# Mutating a nanobody against a histidine kinase/HSP90-like ATPase domain

The target was a histidine kinase/HSP90-like ATPase domain-containing protein from Bacillota.

Target sequence: MNRTYKLIVDNISENISLVRLNTSFIASRLDFNIEEIEDIKVSVSEAVNYQLNISEKTEIEFLITNNEIQIDVINENLHKKEMNGTSDKFAKMILETLMDKVVFGEKKIHLSKKLKD

Starting nanobody, numbered sequentially rather than by an antibody scheme: QVQLQESGGGLVQPGGSLRLSCAASGRTSRIFLSSWFRQAPGKEREFVATAMWNGDDTFYADSVQGRFTVSRDNAKNTVYLQMNSLKPEDTAVYYCAIVEYDPEGGRLEYWGQGTQVTVSS

Backbone model:
Amino acid sequence: MNRTYKLIVDNISENISLVRLNTSFIASRLDFNIEEIEDIKVSVSEAVNYQLNISEKTEIEFLITNNEIQIDVINENLHKKEMNGTSDKFAKMILETLMDKVVFGEKKIHLSKKLKD
Amino acid sequence: QVQLQESGGGLVQPGGSLRLSCAASGRTSRIFLSSWFRQAPGKEREFVATAMWNGDDTFYADSVQGRFTVSRDNAKNTVYLQMNSLKPEDTAVYYCAIVEYDPEGGRLEYWGQGTQVTVSS
Repeated sequence: MNRTYKLIVDNISENISLVRLNTSFIASRLDFNIEEIEDIKVSVSEAVNYQLNISEKTEIEFLITNNEIQIDVINENLHKKEMNGTSDKFAKMILETLMDKVVFGEKKIHLSKKLKD
Repeated sequence: QVQLQESGGGLVQPGGSLRLSCAASGRTSRIFLSSWFRQAPGKEREFVATAMWNGDDTFYADSVQGRFTVSRDNAKNTVYLQMNSLKPEDTAVYYCAIVEYDPEGGRLEYWGQGTQVTVSS
């Protein structure tokens, strides 16, 4: 049974803790263990931080299936971001390690993690 | 508070090898990654290699792939960079970095002071 959640907040660093709290609640709908939930939370905060200051709003869509969480961090201006600095390099390496799928699109960062078996 | 101390730099001939070490001291919670960067005079700091702490995942810059190996000793909170087949263009100050997260989920980055590697005949 698929469940969808949408969160829209001002695109400011102060709202990252709110995003993490909601991510934890939503991810807990699946049988992820404590470490996996923390990995999902870190990944969402890295994705939000990656596109901070590029738009007024951060929009995040969560899709929960029977065995997978999918997360889109949406920013219409993402294609305009210049890749620079060590911070962006760390973010990409962290995301690729923690999540099963990471896609940097023109208007969103797509993340997914599946329950292990 | 975490402090990083690099060691193992020096002068070496082209084709030679060096092993850099980066020891982390102080209170650490969970290190997500340990990285090496380098900076040659007049150039931007550039990525060299990363070892992720919880797993076998490593990342290398194209210019060092196959010549450098990053590894870690979790018991000593130490990361190593084995540099083989060194070339003059590897001459730089090499910096160690680690990433942790605080209890609120904030990313913490710690950097060492750097160690000089000079590859010269």

All structures and binding outcomes here were computed, and none was checked by experiment.

## Tyr101Leu

In predicted binding, Tyr101Leu was a step backward from the starting design, which remained the incumbent. In the nanobody's CDR3, Tyr101 had packed against target Val42 and hydrogen-bonded to target Glu46. Leucine kept the packing but had no hydroxyl for the bond, a likely reason for the decline.

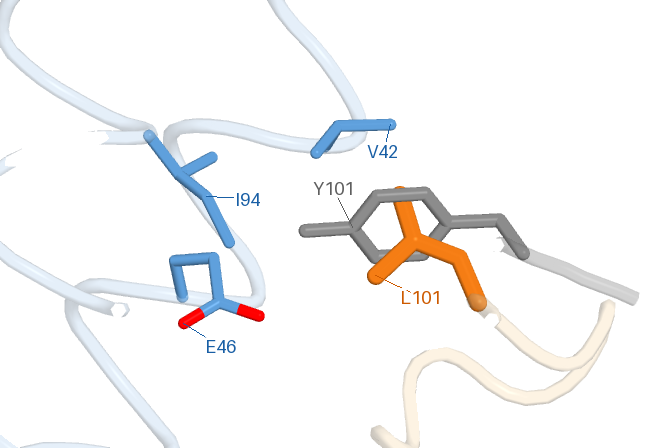
Tyr101Leu beside target Val42, Glu46 and Ile94, with the old side chain gray, the new one orange and target residues blue. Each close-up shows one of several predicted models, with close polar atoms joined by dashes; the description keeps to bonds found in a majority of the models.

## Met52Ala, Asp57Ile and Gly105Leu

The modelled affinity of the Met52Ala, Asp57Ile, Gly105Leu variant came out ahead, and it became the incumbent. In CDR2, alanine preserved methionine's contact with target Thr97, while isoleucine settled against that threonine where aspartate had only grazed it. A nonpolar side chain plausibly suited the threonine's methyl group, though no mutation could be credited alone. Leu105 in CDR3 found no stable partner, and nanobody Arg30 gained contact with target Glu35.

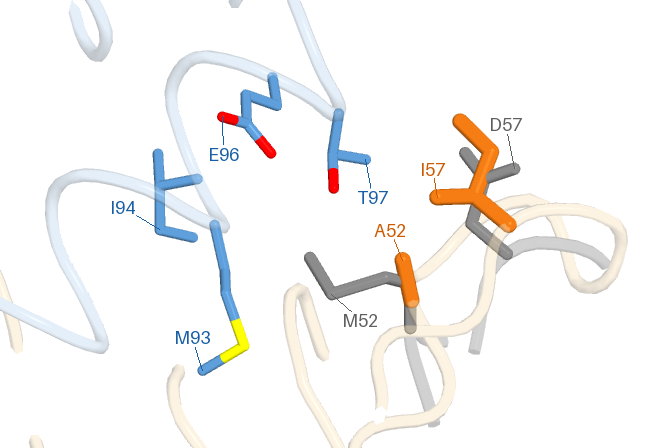
Met52Ala and Asp57Ile near target Met93, Glu96 and Thr97.

## Ala52Leu, Ile57Asn and Glu109Asp

Together, Ala52Leu, Ile57Asn and Glu109Asp greatly loosened the predicted hold on the target. Leu52 still met target Thr97, but polar Asn57 scarcely reached it, and the shorter Asp109 in CDR3 lost target Phe90. The nanobody also shifted, so the blame could not be apportioned.

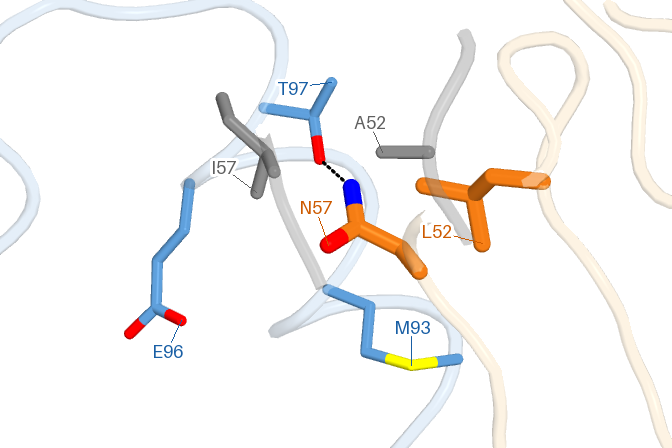
Ala52Leu and Ile57Asn near target Met93, Glu96 and Thr97.

## Ser35Gly, Tyr101Glu and Arg107Tyr

The combination of Ser35Gly, Tyr101Glu and Arg107Tyr was a large step backward in predicted binding. No reliable binding position emerged. Ser35 in CDR1 had contributed little contact, but Tyr101 and Arg107 in CDR3 had both engaged target Glu46. Removing arginine's positive charge while placing another carboxylate near that glutamate was probably unfavorable.

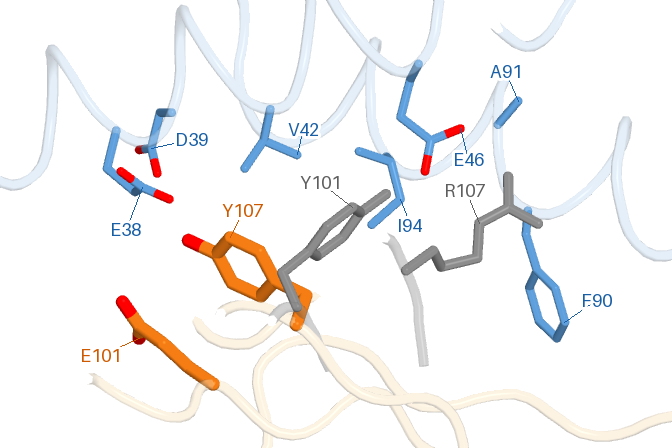
Arg107Tyr and Tyr101Glu laid onto the earlier design's pose, near target Val42, Glu46 and Phe90.

## Phe59Arg

The computed affinity of the Phe59Arg variant fell far behind the incumbent's. This CDR2 phenylalanine had rested on target Met93 and Glu96. Arginine formed a salt bridge with Glu96 but gave up Met93, and nanobody Arg30 lost its salt bridges to target Glu35 and Asp39. The new ion pair apparently could not repay those losses.

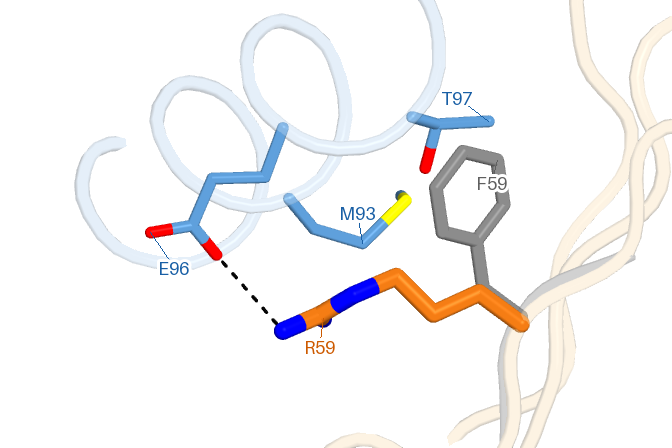
Phe59Arg near target Met93, Glu96 and Thr97, with the old binder laid onto the new pose.

## Ser35Tyr, Thr50Phe and Pro103Phe

With Ser35Tyr, Thr50Phe and Pro103Phe, the modelled grip was looser. All the new rings found target partners: Tyr35 met Ile94, Phe50 in CDR2 traded Met93 for Ile94 and Thr97, and Phe103 in CDR3 reached Leu21. However, the nanobody moved and its Arg30 salt bridges broke, suggesting that the added bulk did not fit the earlier arrangement.

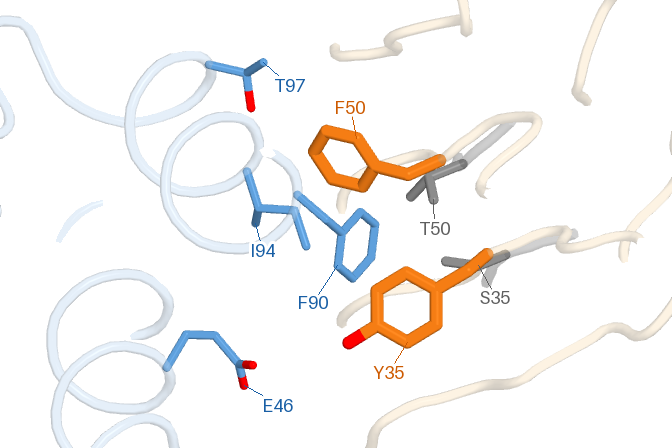
Thr50Phe and Ser35Tyr near target Phe90, Ile94 and Thr97, with the old binder laid onto the new pose.

## Leu33Ala

Leu33Ala was a major setback for predicted binding. In CDR1, leucine had lain against target Phe90, Met93 and Ile94, whereas alanine only brushed Ile94. Shortening the side chain probably left this hydrophobic patch poorly filled. The nanobody's Arg30 salt bridges disappeared as well.

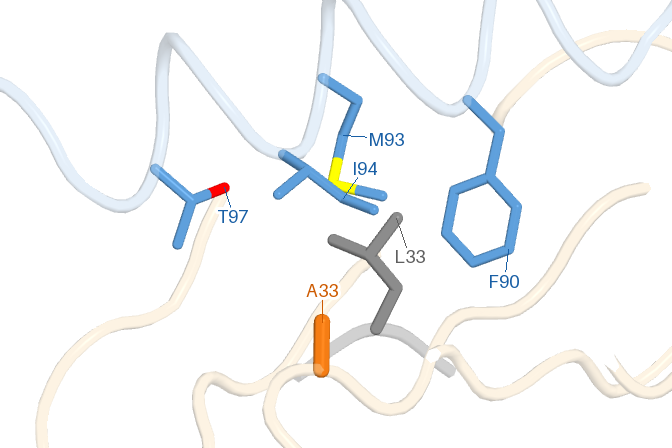
Leu33Ala facing target Phe90, Met93 and Ile94.

## Tyr101Phe

Set against the incumbent, Tyr101Phe came out behind in expected affinity. The ring still packed against target Val42, Glu46 and Ile94, but the hydrogen bond to Glu46 was gone. Because the two side chains differ only by a hydroxyl, this comparison pointed directly to that group's value.

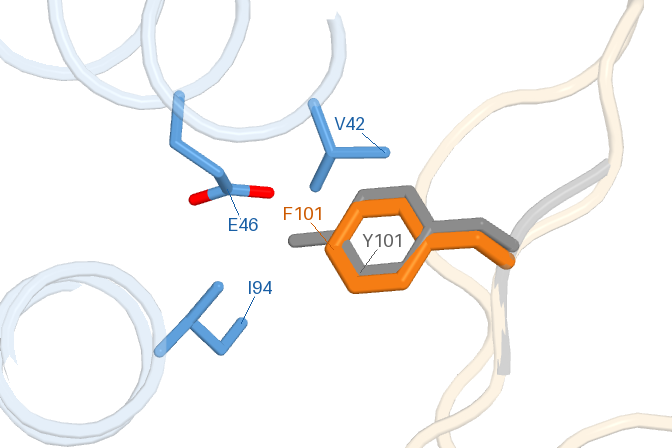
Tyr101Phe beside target Val42, Glu46 and Ile94.

## Val99Tyr

Val99Tyr made the predicted hold much looser. Valine in CDR3 had sat against target Phe90, and with tyrosine the complex could not be modelled convincingly. The larger ring may have had no room there.

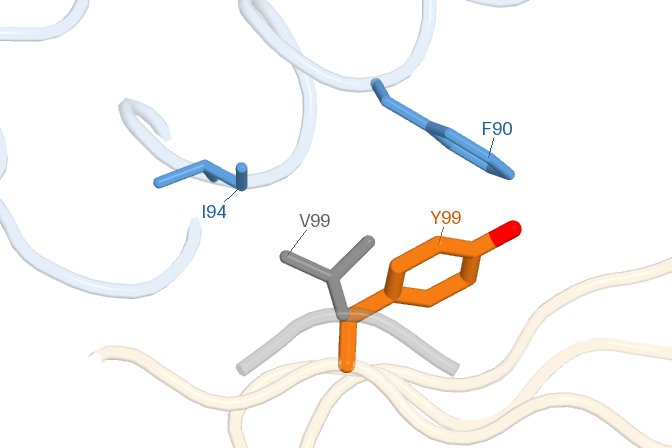
Val99Tyr near target Phe90 and Ile94.

## Gly106Asn

In terms of predicted binding, Gly106Asn was an improvement, and it was carried forward. Glycine had made no lasting contact, and asparagine only skimmed target Arg20, but its CDR3 neighbors engaged. Glu104 gained a backbone hydrogen bond to Arg20, and Leu105 packed against target Arg20 and Lys41. Replacing a flexible glycine may have steadied the loop against the target.

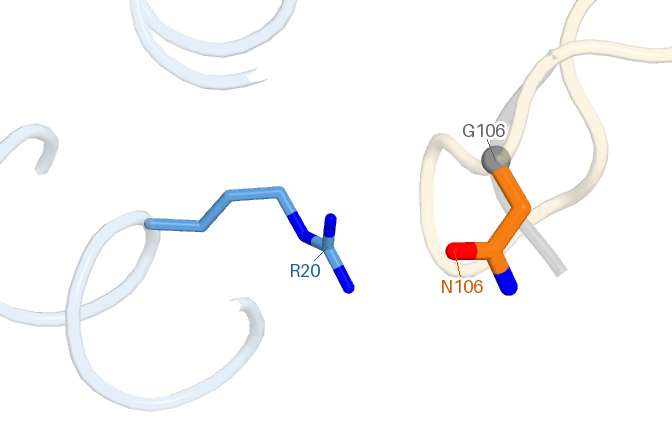
Gly106Asn beside target Arg20.

## Tyr101Val

The Tyr101Val variant trailed the incumbent in modelled affinity. Valine touched target Val42 and Ile94 but not Glu46, and nanobody Phe32 and Leu33 lost some hydrophobic contacts. Like leucine and phenylalanine, it could not supply tyrosine's hydrogen bond.

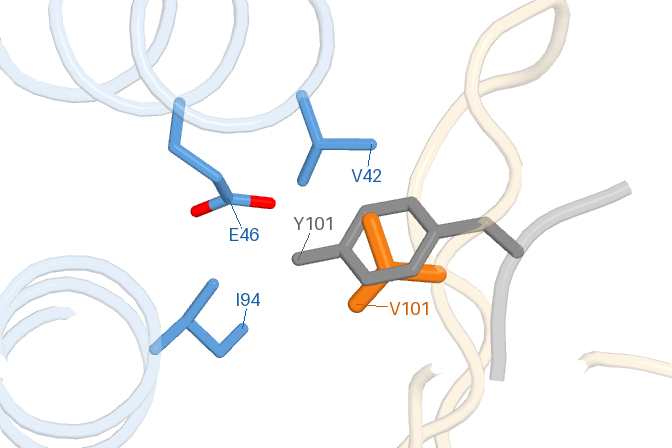
Tyr101Val beside target Val42, Glu46 and Ile94.

## Trp53Leu

Trp53Leu tightened the computed hold, and this design became the incumbent. The CDR2 tryptophan had no consistent contact, whereas leucine joined nanobody Ala52 and Ile57 against target Thr97. The smaller nonpolar side chain seemed to fit where the bulky indole had not.

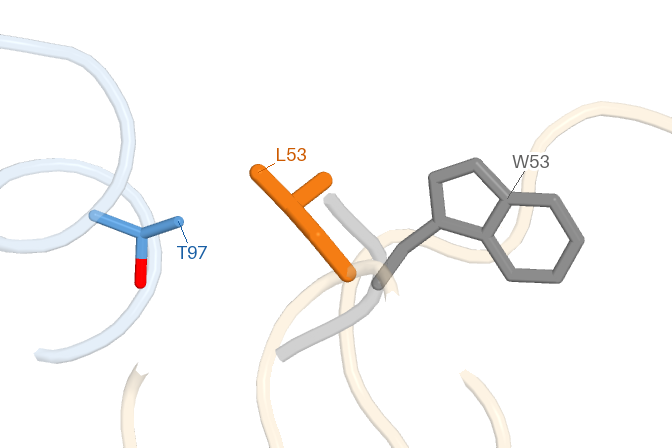
Trp53Leu beside target Thr97.

## Arg30Leu, Leu53Ile and Glu109Asp

Arg30Leu, Leu53Ile and Glu109Asp together set predicted binding far back. Ile53 kept target Thr97, and Asp109 this time kept target Phe90. In CDR1, however, uncharged Leu30 lost the salt bridges to target Glu35 and Asp39. That was the likeliest cause, although it was not tested separately.

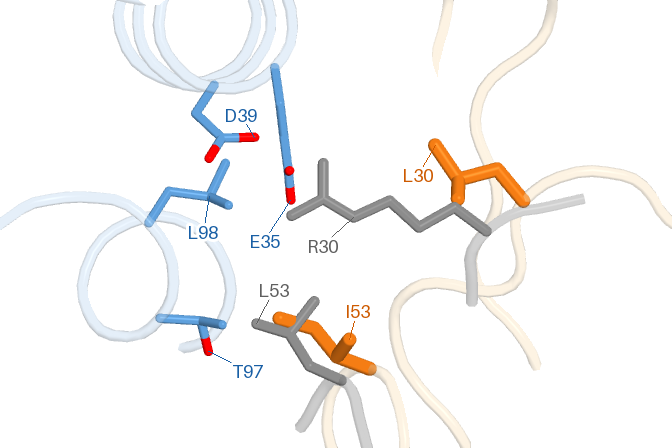
Arg30Leu and Leu53Ile with target Glu35, Asp39, Thr97 and Leu98.

## Phe32Ile, Ile57Arg and Leu105Gly

The expected affinity of the Phe32Ile, Ile57Arg, Leu105Gly variant came out about even, so the incumbent stayed. Ile32 in CDR1 largely withdrew from target Ile94 and Leu98, and Gly105 surrendered the packing on target Arg20, Lys41 and Val42. Arg57 exchanged target Thr97 for a salt bridge and a hydrogen bond with target Glu96. Gains and losses may have cancelled.

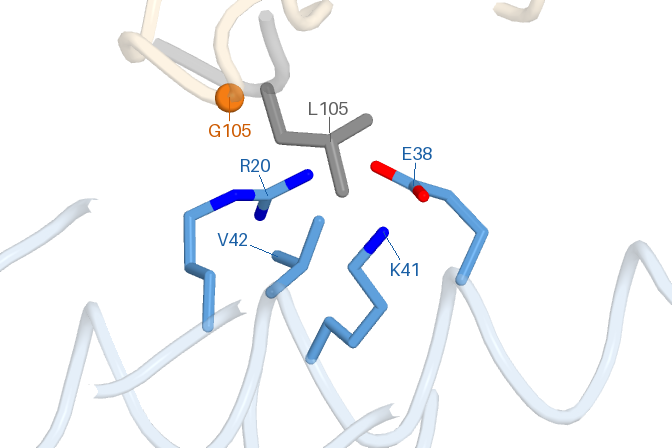
Leu105Gly near target Arg20, Glu38, Lys41 and Val42.

## Phe32Leu

Phe32Leu sharply weakened the modelled hold. Leucine still touched target Ile94 and Leu98, but the nanobody shifted: framework Phe37 lost target Thr86, and Phe47 left target Lys89 and Met93 for Thr86 and Phe90. The local contacts did not explain this, and isoleucine had been tolerated here alongside other mutations.

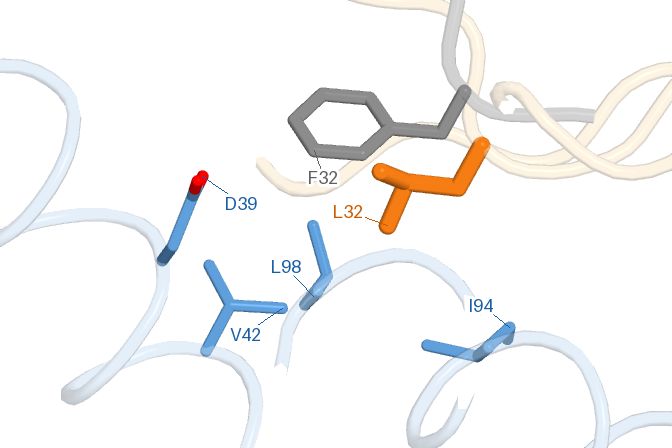
Phe32Leu near target Val42, Ile94 and Leu98.

## Arg107Gly

Arg107Gly was a large step backward in predicted binding. Arginine had formed a salt bridge with target Glu46, hydrogen-bonded to target Ser87 and leaned on target Phe90. Without its side chain, no dependable complex emerged, suggesting that it anchored CDR3.

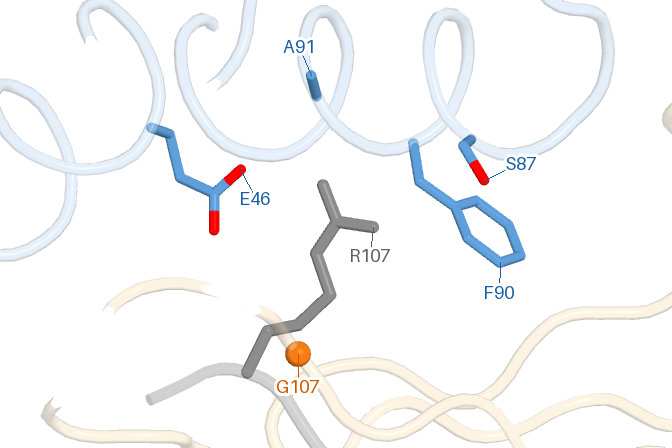
Arg107Gly near target Glu46, Ser87 and Phe90.

## Leu105Ile

The Leu105Ile variant was roughly level with the incumbent in computed affinity and was not retained. Both isomers packed against target Arg20, Lys41 and Val42, so this site appeared indifferent to where the side chain branched.

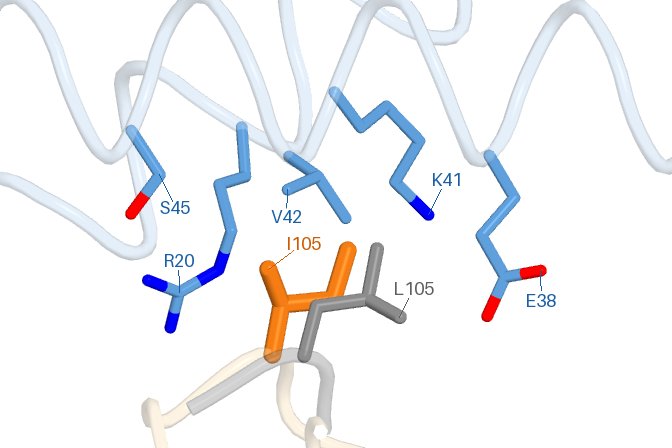
Leu105Ile near target Arg20, Lys41 and Val42.

## Phe32Leu, Ile57Leu and Tyr101His

With Phe32Leu, Ile57Leu and Tyr101His, the predicted grip was far looser. Leu57 moved from target Thr97 to Met93, and His101 hydrogen-bonded to target Glu38 instead of Glu46. Leu32 kept its partners, but the framework contacts rearranged as they had with Phe32Leu alone, so that mutation may have sufficed to cause the loss.

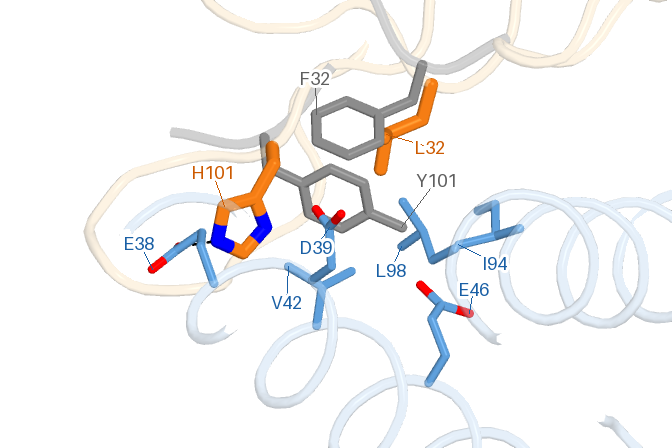
Tyr101His and Phe32Leu near target Glu38, Val42, Glu46, Ile94 and Leu98.

## Arg107Ile

In modelled binding, Arg107Ile was a step down from the incumbent. Isoleucine packed against target Glu46 and Ile94 but could form neither the salt bridge nor the bonds to target Ser87. Nanobody Tyr101 also switched its hydrogen bond from Glu46 to target Glu38. The milder loss than with glycine suggested that packing replaced part of arginine's contribution.

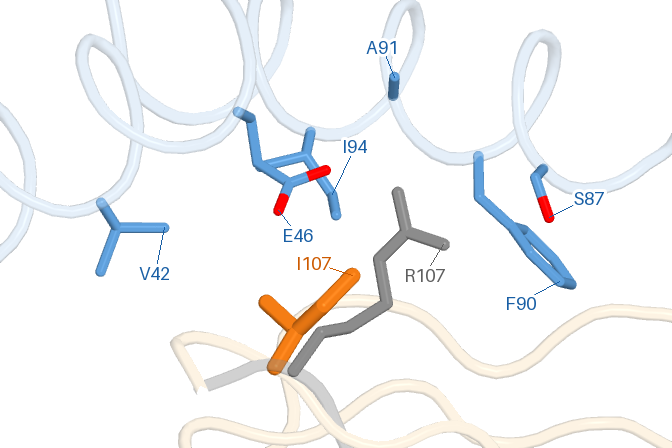
Arg107Ile near target Glu46, Ser87, Phe90 and Ile94.

## The resulting nanobody

The best design carried Met52Ala, Trp53Leu, Asp57Ile, Gly105Leu and Gly106Asn. It was predicted to bind far better than the start, with a confidently modelled interface.

Final sequence: QVQLQESGGGLVQPGGSLRLSCAASGRTSRIFLSSWFRQAPGKEREFVATAALNGDITFYADSVQGRFTVSRDNAKNTVYLQMNSLKPEDTAVYYCAIVEYDPELNRLEYWGQGTQVTVSS

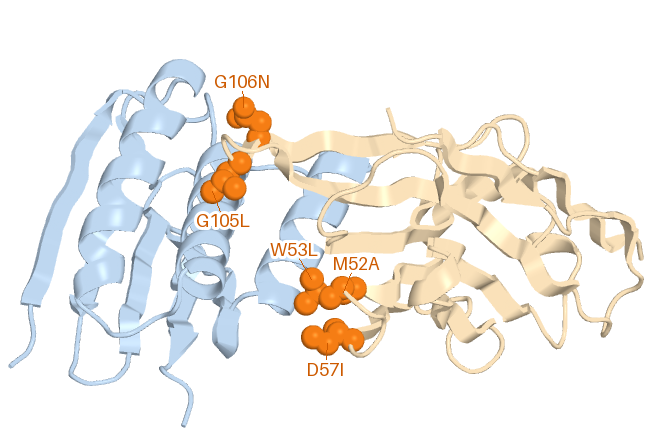
The whole final complex, with the target pale blue, the nanobody pale orange and side chains that differ from the start as orange spheres.

## What the predictions favored

The predictions favored close nonpolar packing along the target's helical stretch from Phe90 to Leu98. Nanobody Phe32, Leu33, Phe59 and the compact Val99 covered it, supported by framework Phe37, Phe47 and Trp111. Target Thr97 suited the aliphatic group of Ala52, Leu53 and Ile57.

The target's acidic residues called for specific partners. Glu46 was best served by the hydroxyl of nanobody Tyr101 and the charge of Arg107, while Glu35 and Asp39 paired with Arg30. Near target Arg20 and Lys41, the models preferred asparagine to glycine at nanobody position 106 and accepted either leucine or isoleucine at 105.

The changes to avoid were removing those polar partners, shrinking Leu33, enlarging Val99, and placing leucine at 32 or arginine at 59. New contacts did not improve predicted binding in the designs where the nanobody shifted out of its established position.